The target is a calcium-binding protein from Streptosporangiaceae.

Target sequence: MLTDLQTRKFNRLFDFLDADGNGVIEVADYLRFADLSGDDLTALPGSTAGQPLRESLSPLWERAIAPLDASGAGTVERDVFIKAMQQLITQADLFDDVLVPIADLFFTLLDLDDDGSVTQREYTQAMSLFGLPVADIDAFFTHADTDGDGRLTRDEFQVLVREFYFSDNPTDIGNVLLGPI

Starting binder sequence: MKKKKNKKEEEEEEEERRRRRRKEEKILFLKMALHFLMKRPGFDKLSPEEKKEIIKTFYEMGNEVLKA

The predicted pose of the binder on its target:
């Protein structure tokens, strides 16, 4: 059901999420940060630090990821992940309910100063912390920024995310959102 | 018991709570990114200088979040 291009992109996404390269996505380690304690800079008087990311990621976990961890081991293998991604993109309401809000959240987190757009600097700094090579990020952003103003809007980012998941046209810039495939 | 706050004051307090939650989320997001970067196989191949630059970037971004 997946095209060859979609299969390559979802394998790239798996490789990106498999941070230590051991062949599985360690979902429990990602969820650890969703439950992060008040030891960080956000532990302010009267705050409930450590909760907000879990609430934002709950639909992805509950509807897409947790069912894949049937053993409860806290890991997801590549073939299981690819099947989940195929399911997410073939059911339009599942994609809209799960992945679109996460892309919105991700954009909000990239917009460090909350000015409604993400500069090339903000984008490159954040994505480099996720382990993408700066050269790949800069190449992506240069082509994604079609009007040359050095910024991406939320709507432009959503288009690129949708291209990553759905496009079968090898020239679409969204195909290389996570670097070369 | 104090009189209920007017609608304008309630809206300002709720917006401040939303701004604070967004800052908390951004800091947690940066910490998550750094955690997973340090697990990547290529991280151990970086020089001490390159590793220091990554940590500097993390703190610069965190400071930018806190200033906003």
């Amino acid at each position: 059901m997946l095209t060859d291009l979609q299969t390559r992109k979802f394998n790239r996404l798996f490789d990106f999420l498999d941070a230590d390269g051991n062949g599985v996505i360690e979902v429990a380690d990602y969820l650890r940060f969703a439950d992060l304690s008040g030891d960080d800079l956000t532990a302010l008087p009267g705050s409930t630090a450590g909760q907000p990311l879990r609430e934002s990621l709950s639909p992805l976990w509950e509807r897409a990821i947790a069912p894949l961890d049937a053993s409860g081991a806290g890991t997801v293998e590549r073939d299981v992940f690819i099947k989940a991604m195929q399911q997410l993109i073939t059911q339009a309401d599942l994609f809209d309910d799960v992945l679109v809000p996460i892309a919105d959240l991700f954009f909000t987190l990239l917009d460090l100063d909350d000015d409604g757009s993400v500069t090339q600097r903000e984008y490159t700094q954040a994505m480099s912390l996720f382990g993408l090579p700066v050269a790949d990020i800069d190449a992506f952003f240069t082509h994604a920024d079609t009007d040359g103003d050095g910024r991406l809007t939320r709507d432009e980012f959503q288009v690129l995310v949708r291209e990553f998941y759905f496009s079968d046209n090898p020239t679409d810039i969204g195909n290389v959102l996570l670097g070369p495939i | 018991m104090k009189k209920k706050k007017n609608k304008k004051e309630e809206e300002e307090e709720e917006e401040e709570r939303r701004r604070r939650r967004r800052k908390e989320e951004k800091i947690l997001f940066l910490k998550m990114a750094l955690h997973f970067l340090m697990k990547r196989p290529g991280f151990d191949k970086l020089s001490p200088e390159e590793k220091k630059e990554i940590i500097k970037t993390f703190y610069e971004m965190g400071n930018e979040v806190l200033k906003a």

All structures and binding outcomes here are computed predictions, not measurements.

## Trial 1: M32F

Per the model, M32F probably leaves recognition of the target intact. Binder Met32, in helix 1, rests against target Phe33 and Phe130. Phenylalanine keeps both and adds target Tyr30, while binder Phe36 loses touch with target Asp29. This aromatic patch seems to accept either hydrophobic side chain. The starting design remains the running best.

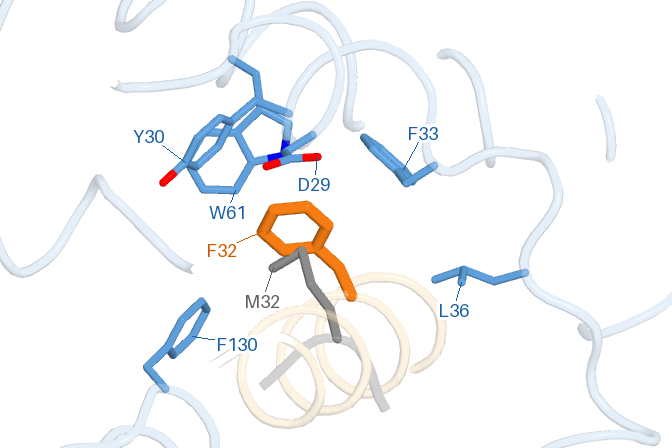
M32F beside target Tyr30, Phe33 and Phe130, with the old side chain gray, the new one orange and target residues blue. Only one of the repeated predictions is pictured each time, with dashes for its possible hydrogen bonds; the description keeps to bonds found in a majority of the models.

## Trial 2: I27S/F29M

For the I27S/F29M variant, predicted affinity falls far below that of the running best. Binder Ile27 originally meets target Leu41, and binder Phe29 sits among target Phe106, Leu109 and Phe130. The variant cannot be placed reliably and is dropped. Lost hydrophobic packing is a plausible cause, but neither replacement can be singled out.

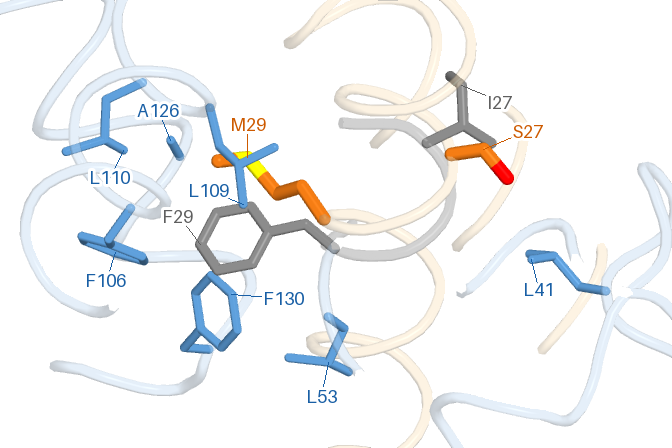
I27S/F29M with target Leu41, Phe106, Leu109 and Phe130.

## Trial 3: M61I

M61I appears detrimental to predicted binding. From helix 3, binder Met61 reaches target Leu112, Gln125, Ala126 and Leu129. Isoleucine misses Ala126, and binder Glu64 also parts from target Leu112. A shorter, branched side chain may fit this surface less well than flexible methionine, which is retained.

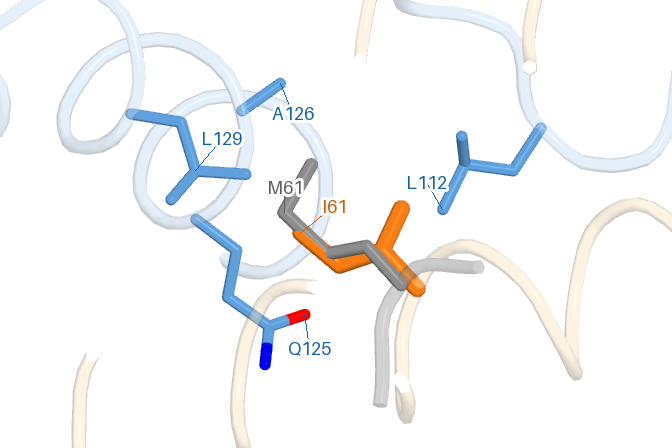
M61I with target Leu112, Gln125, Ala126 and Leu129.

## Trial 4: R40E/M61L

Per the model, R40E/M61L probably impairs recognition severely. Binder Arg40, in the loop after helix 1, hydrogen-bonds to the backbone of target Phe16 and Phe130. Glutamate cannot donate such bonds, and leucine may lack the reach of binder Met61 toward target Ala126. No dependable complex emerges to separate these possibilities, and the pair is discarded.

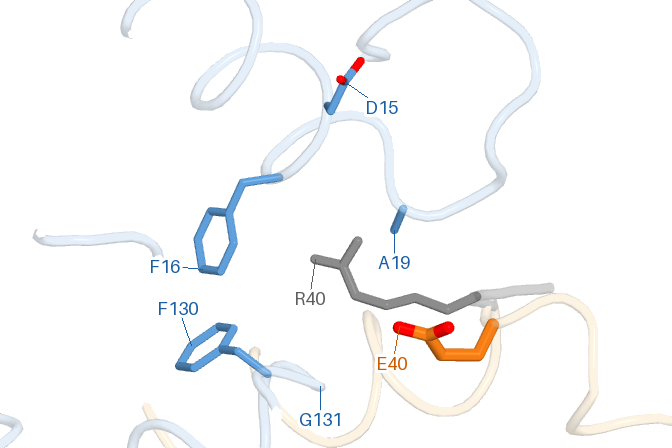
R40E with target Phe16, Ala19 and Phe130.

## Trial 5: R21N/E24L

For the R21N/E24L variant, predicted affinity rises. Binder Arg21 leans on target Pro52, whereas the new asparagine engages a target loop, touching Ser47 and hydrogen-bonding to the Thr48 backbone. Binder position 24 only grazes the target with either residue, though leucine brushes more of it, including Leu41 and Leu44. Either replacement could supply the gain, and both enter the running best.

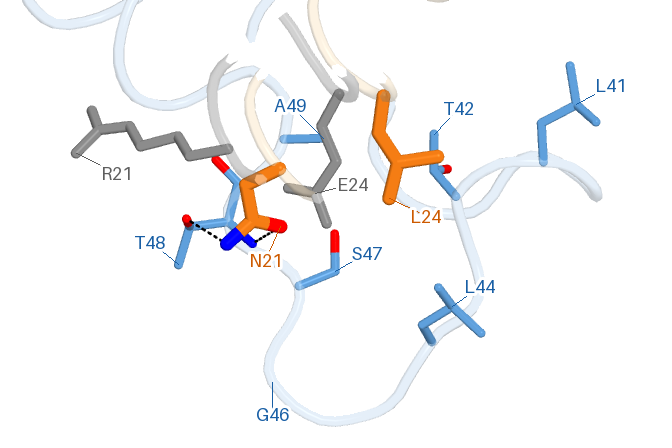
R21N/E24L with target Leu41, Leu44, Ser47 and Thr48.

## Trial 6: L37N

L37N appears beneficial to modelled binding. Late in helix 1, binder Leu37 contacts target Leu129. Asparagine preserves that contact, hydrogen-bonds to the same residue's backbone and also meets target Phe130 and Gly131. Its amide likely suits the exposed backbone where a target helix ends, to which leucine's side chain cannot bond. L37N is carried forward.

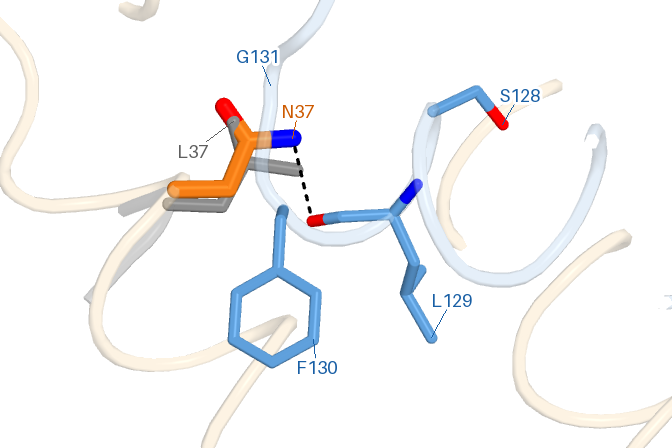
L37N with target Leu129, Phe130 and Gly131.

## Trial 7: L28I

Per the model, L28I probably leaves recognition unchanged. Binder Leu28 lies against target Phe33, and isoleucine additionally touches target Leu36, Leu41 and Ala49. The contacts do not explain why this wider footprint brings no gain. Leucine stays.

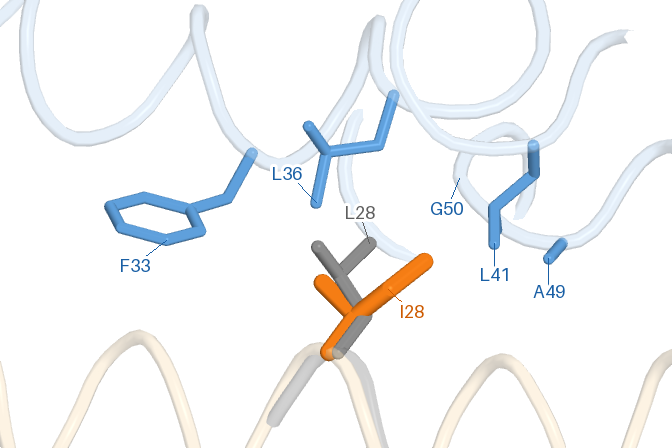
L28I with target Phe33, Leu36, Leu41 and Ala49.

## Trial 8: L30F

For the L30F variant, computed affinity stays level. Binder Leu30 touches target Leu129, and the larger ring extends to target Leu112 as well. Meanwhile, binder Lys26 loses its hydrogen bond to the backbone of target Asp111, perhaps offsetting the added packing. The replacement is not kept.

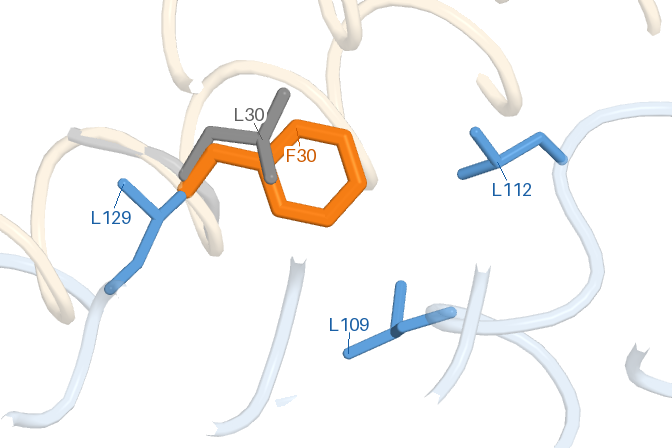
L30F with target Leu109, Leu112 and Leu129.

## Trial 9: A33V/R40Y

A33V/R40Y appears highly detrimental to predicted binding. Binder Ala33 nestles against target Leu129 and Phe130, where valine may be too bulky. Tyrosine, in turn, may fail to reproduce the bonds from binder Arg40 to the backbone of target Phe16 and Phe130. The variant's position on the target is too uncertain to check either idea, and the running best stands.

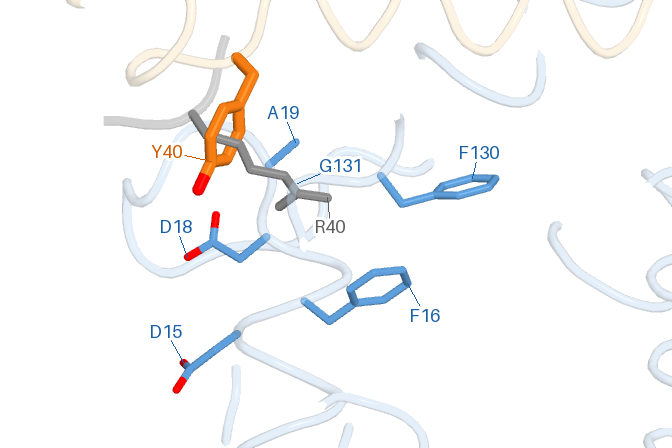
R40Y with target Phe16, Ala19 and Phe130.

## Trial 10: F29A/R40A

Per the model, F29A/R40A probably impairs recognition greatly. The alanines remove both the binder Phe29 ring, seated among target Phe106, Leu109, Leu110 and Phe130, and the binder Arg40 group that bonds to the target backbone. No credible bound arrangement is found. Either loss might be responsible, and neither replacement is adopted.

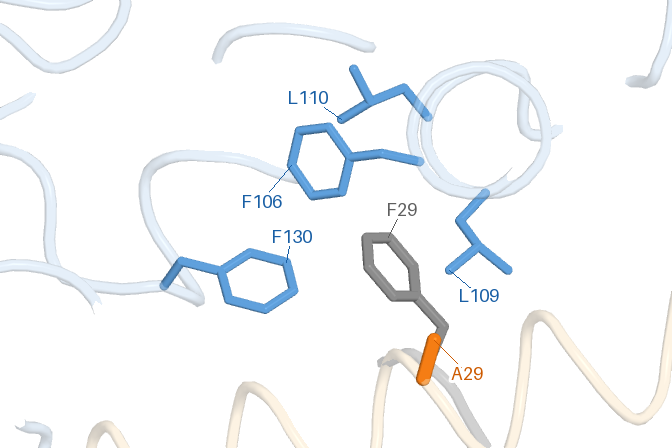
F29A with target Phe106, Leu109, Leu110 and Phe130.

## Trial 11: K26F/F36K

For the K26F/F36K variant, predicted affinity falls steeply. Binder Lys26 forms a salt bridge with target Asp114 and hydrogen-bonds to the backbone of target Asp111 and Leu112. Binder Phe36 lies against target Ala19, Asp29, Tyr30 and Phe33. The exchange plausibly mismatches both sites, putting a ring by an acidic loop and a charge among aromatics. It yields no reliable complex and is set aside.

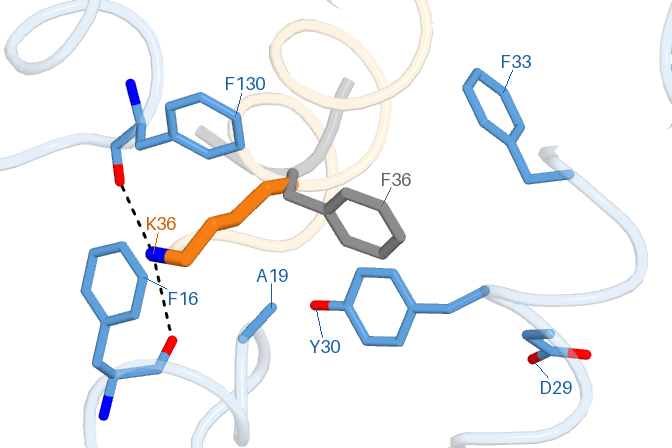
F36K with target Ala19, Asp29, Tyr30 and Phe33.

## Trial 12: F29W/N37F

F29W/N37F appears strongly detrimental to computed binding. Tryptophan at binder position 29 keeps target Leu109 but loses Phe106, Leu110 and Phe130, suggesting that it is too large for the pocket. Phenylalanine at binder position 37 gives up the hydrogen bond to the target Leu129 backbone. Both may contribute, and the pair is rejected.

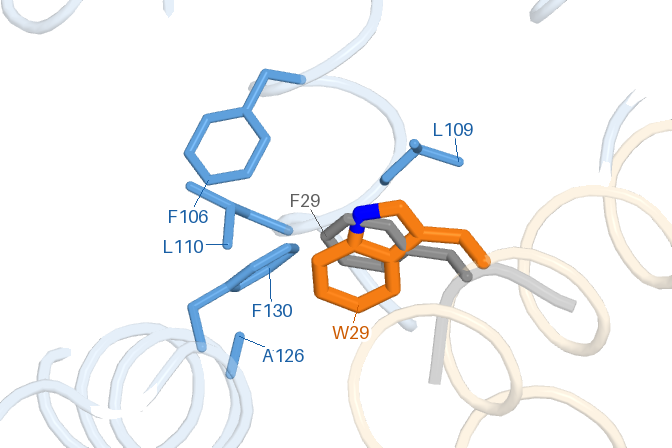
F29W with target Phe106, Leu109, Leu110 and Phe130.

## Trial 13: F29N

Per the model, F29N probably impairs recognition of the target. Of the pocket around binder Phe29, asparagine retains only target Leu109. The binder also shifts, separating its Glu25 from target Ala49 and Pro52. This lone replacement isolates position 29 and suggests that a small polar group poorly serves so hydrophobic a site. Phenylalanine remains.

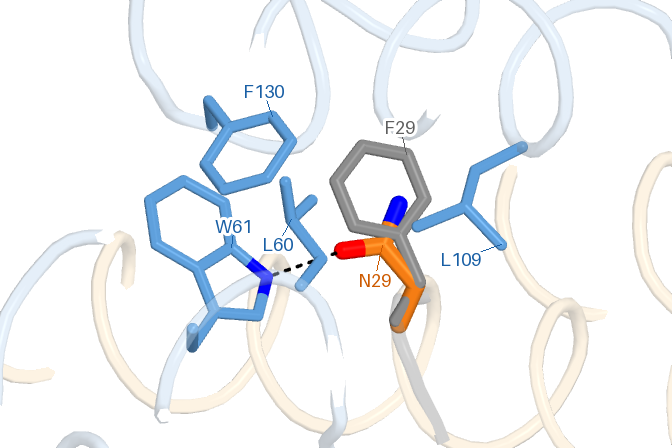
F29N, with the old binder overlaid on the new pose, near target Leu60, Trp61, Leu109 and Phe130.

## Trial 14: E25D/F36H

For the E25D/F36H variant, predicted affinity rises above that of the running best. At binder position 25, the shorter aspartate keeps target Pro52 and trades contact with target Ala49 for a hydrogen bond to the Gly50 backbone. Binder His36 still meets target Tyr30, as phenylalanine does, but its ring nitrogens allow hydrogen bonds to the backbone of target Phe16 and Phe130. Binder Arg40 gives up its own bond to target Phe16. The new backbone bonds may explain the gain, though the replacements' shares are unknown. Both are carried forward.

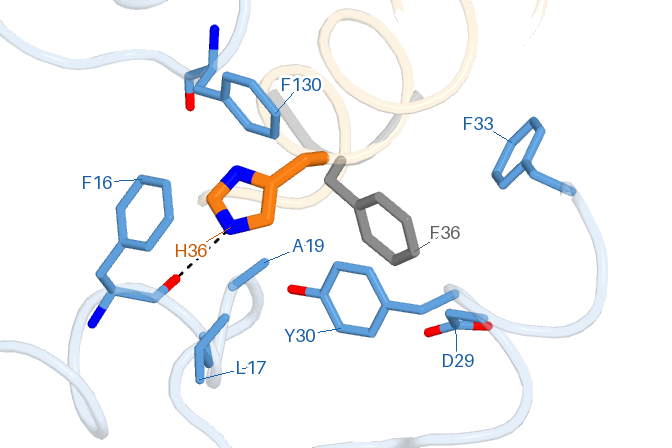
F36H with target Phe16, Ala19, Tyr30 and Phe130.

## Trial 15: L28I

On the new running best, L28I appears inconsequential for predicted binding. Binder Leu28 now contacts target Phe33 and Leu36, and isoleucine adds target Ala49. As before, the patch seems indifferent to where the side chain branches, and leucine stays.

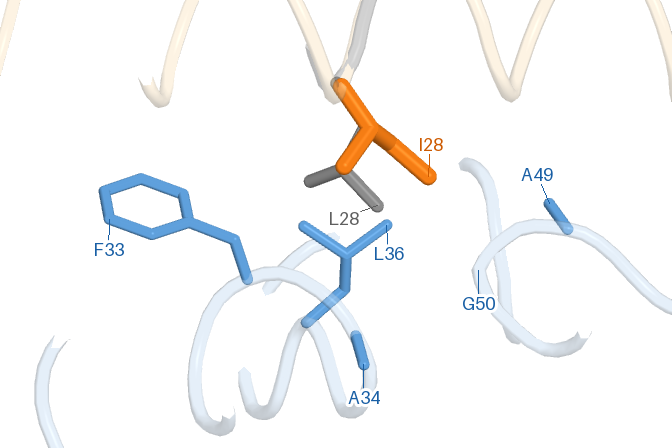
L28I with target Phe33, Leu36 and Ala49.

## Trial 16: E15K/E64T

Per the model, E15K/E64T probably leaves recognition intact. Binder position 15 makes no lasting target contact with either residue. Binder Glu64 pairs with target Arg121 but lies near the like-charged target Glu122. Threonine sheds both interactions and touches target Leu112, while binder Glu60 takes over the salt bridge. These effects may balance, and the pair is not kept.

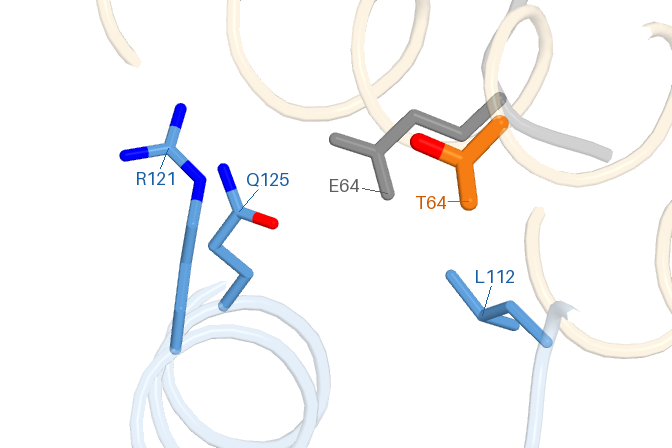
E64T with target Leu112, Arg121 and Gln125.

## The overall best

The best design comes from trial 14 and carries R21N/E24L/E25D/F36H/L37N. Its predicted binding is far better than that of the starting design.

Final binder sequence: MKKKKNKKEEEEEEEERRRRNRKLDKILFLKMALHHNMKRPGFDKLSPEEKKEIIKTFYEMGNEVLKA

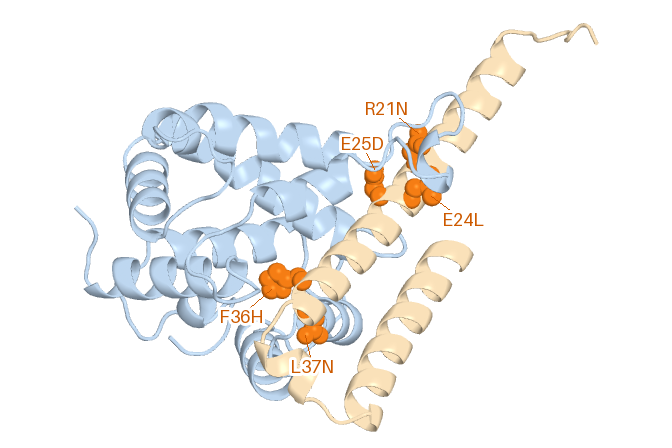
The whole final complex, with the target pale blue, the binder pale orange and side chains that differ from the start as orange spheres.

## What this target wants from a binder

The predictions favor a hydrophobic centre on binder helix 1, with phenylalanine at position 29 facing target Phe106, Leu109, Leu110 and Phe130. Nearby binder positions are more tolerant: 28 accepts leucine or isoleucine, 30 leucine or phenylalanine, and 32 methionine or phenylalanine. On helix 3, methionine is preferred to isoleucine at position 61.

On either side of that centre, the predictions favor compact polar side chains that hydrogen-bond to the target backbone. Binder Asn37 is the clearest case. Binder Asn21, Asp25 and His36 fit the pattern but, like the nonpolar Leu24, are supported only as members of pairs.

The predictions argue against replacing binder Phe29: asparagine is unfavorable alone, as is every pair containing alanine, methionine or tryptophan there. Removing binder Lys26 or Arg40, enlarging Ala33, or placing lysine at 36 or phenylalanine at 37 also looks risky, although each is seen only alongside another replacement.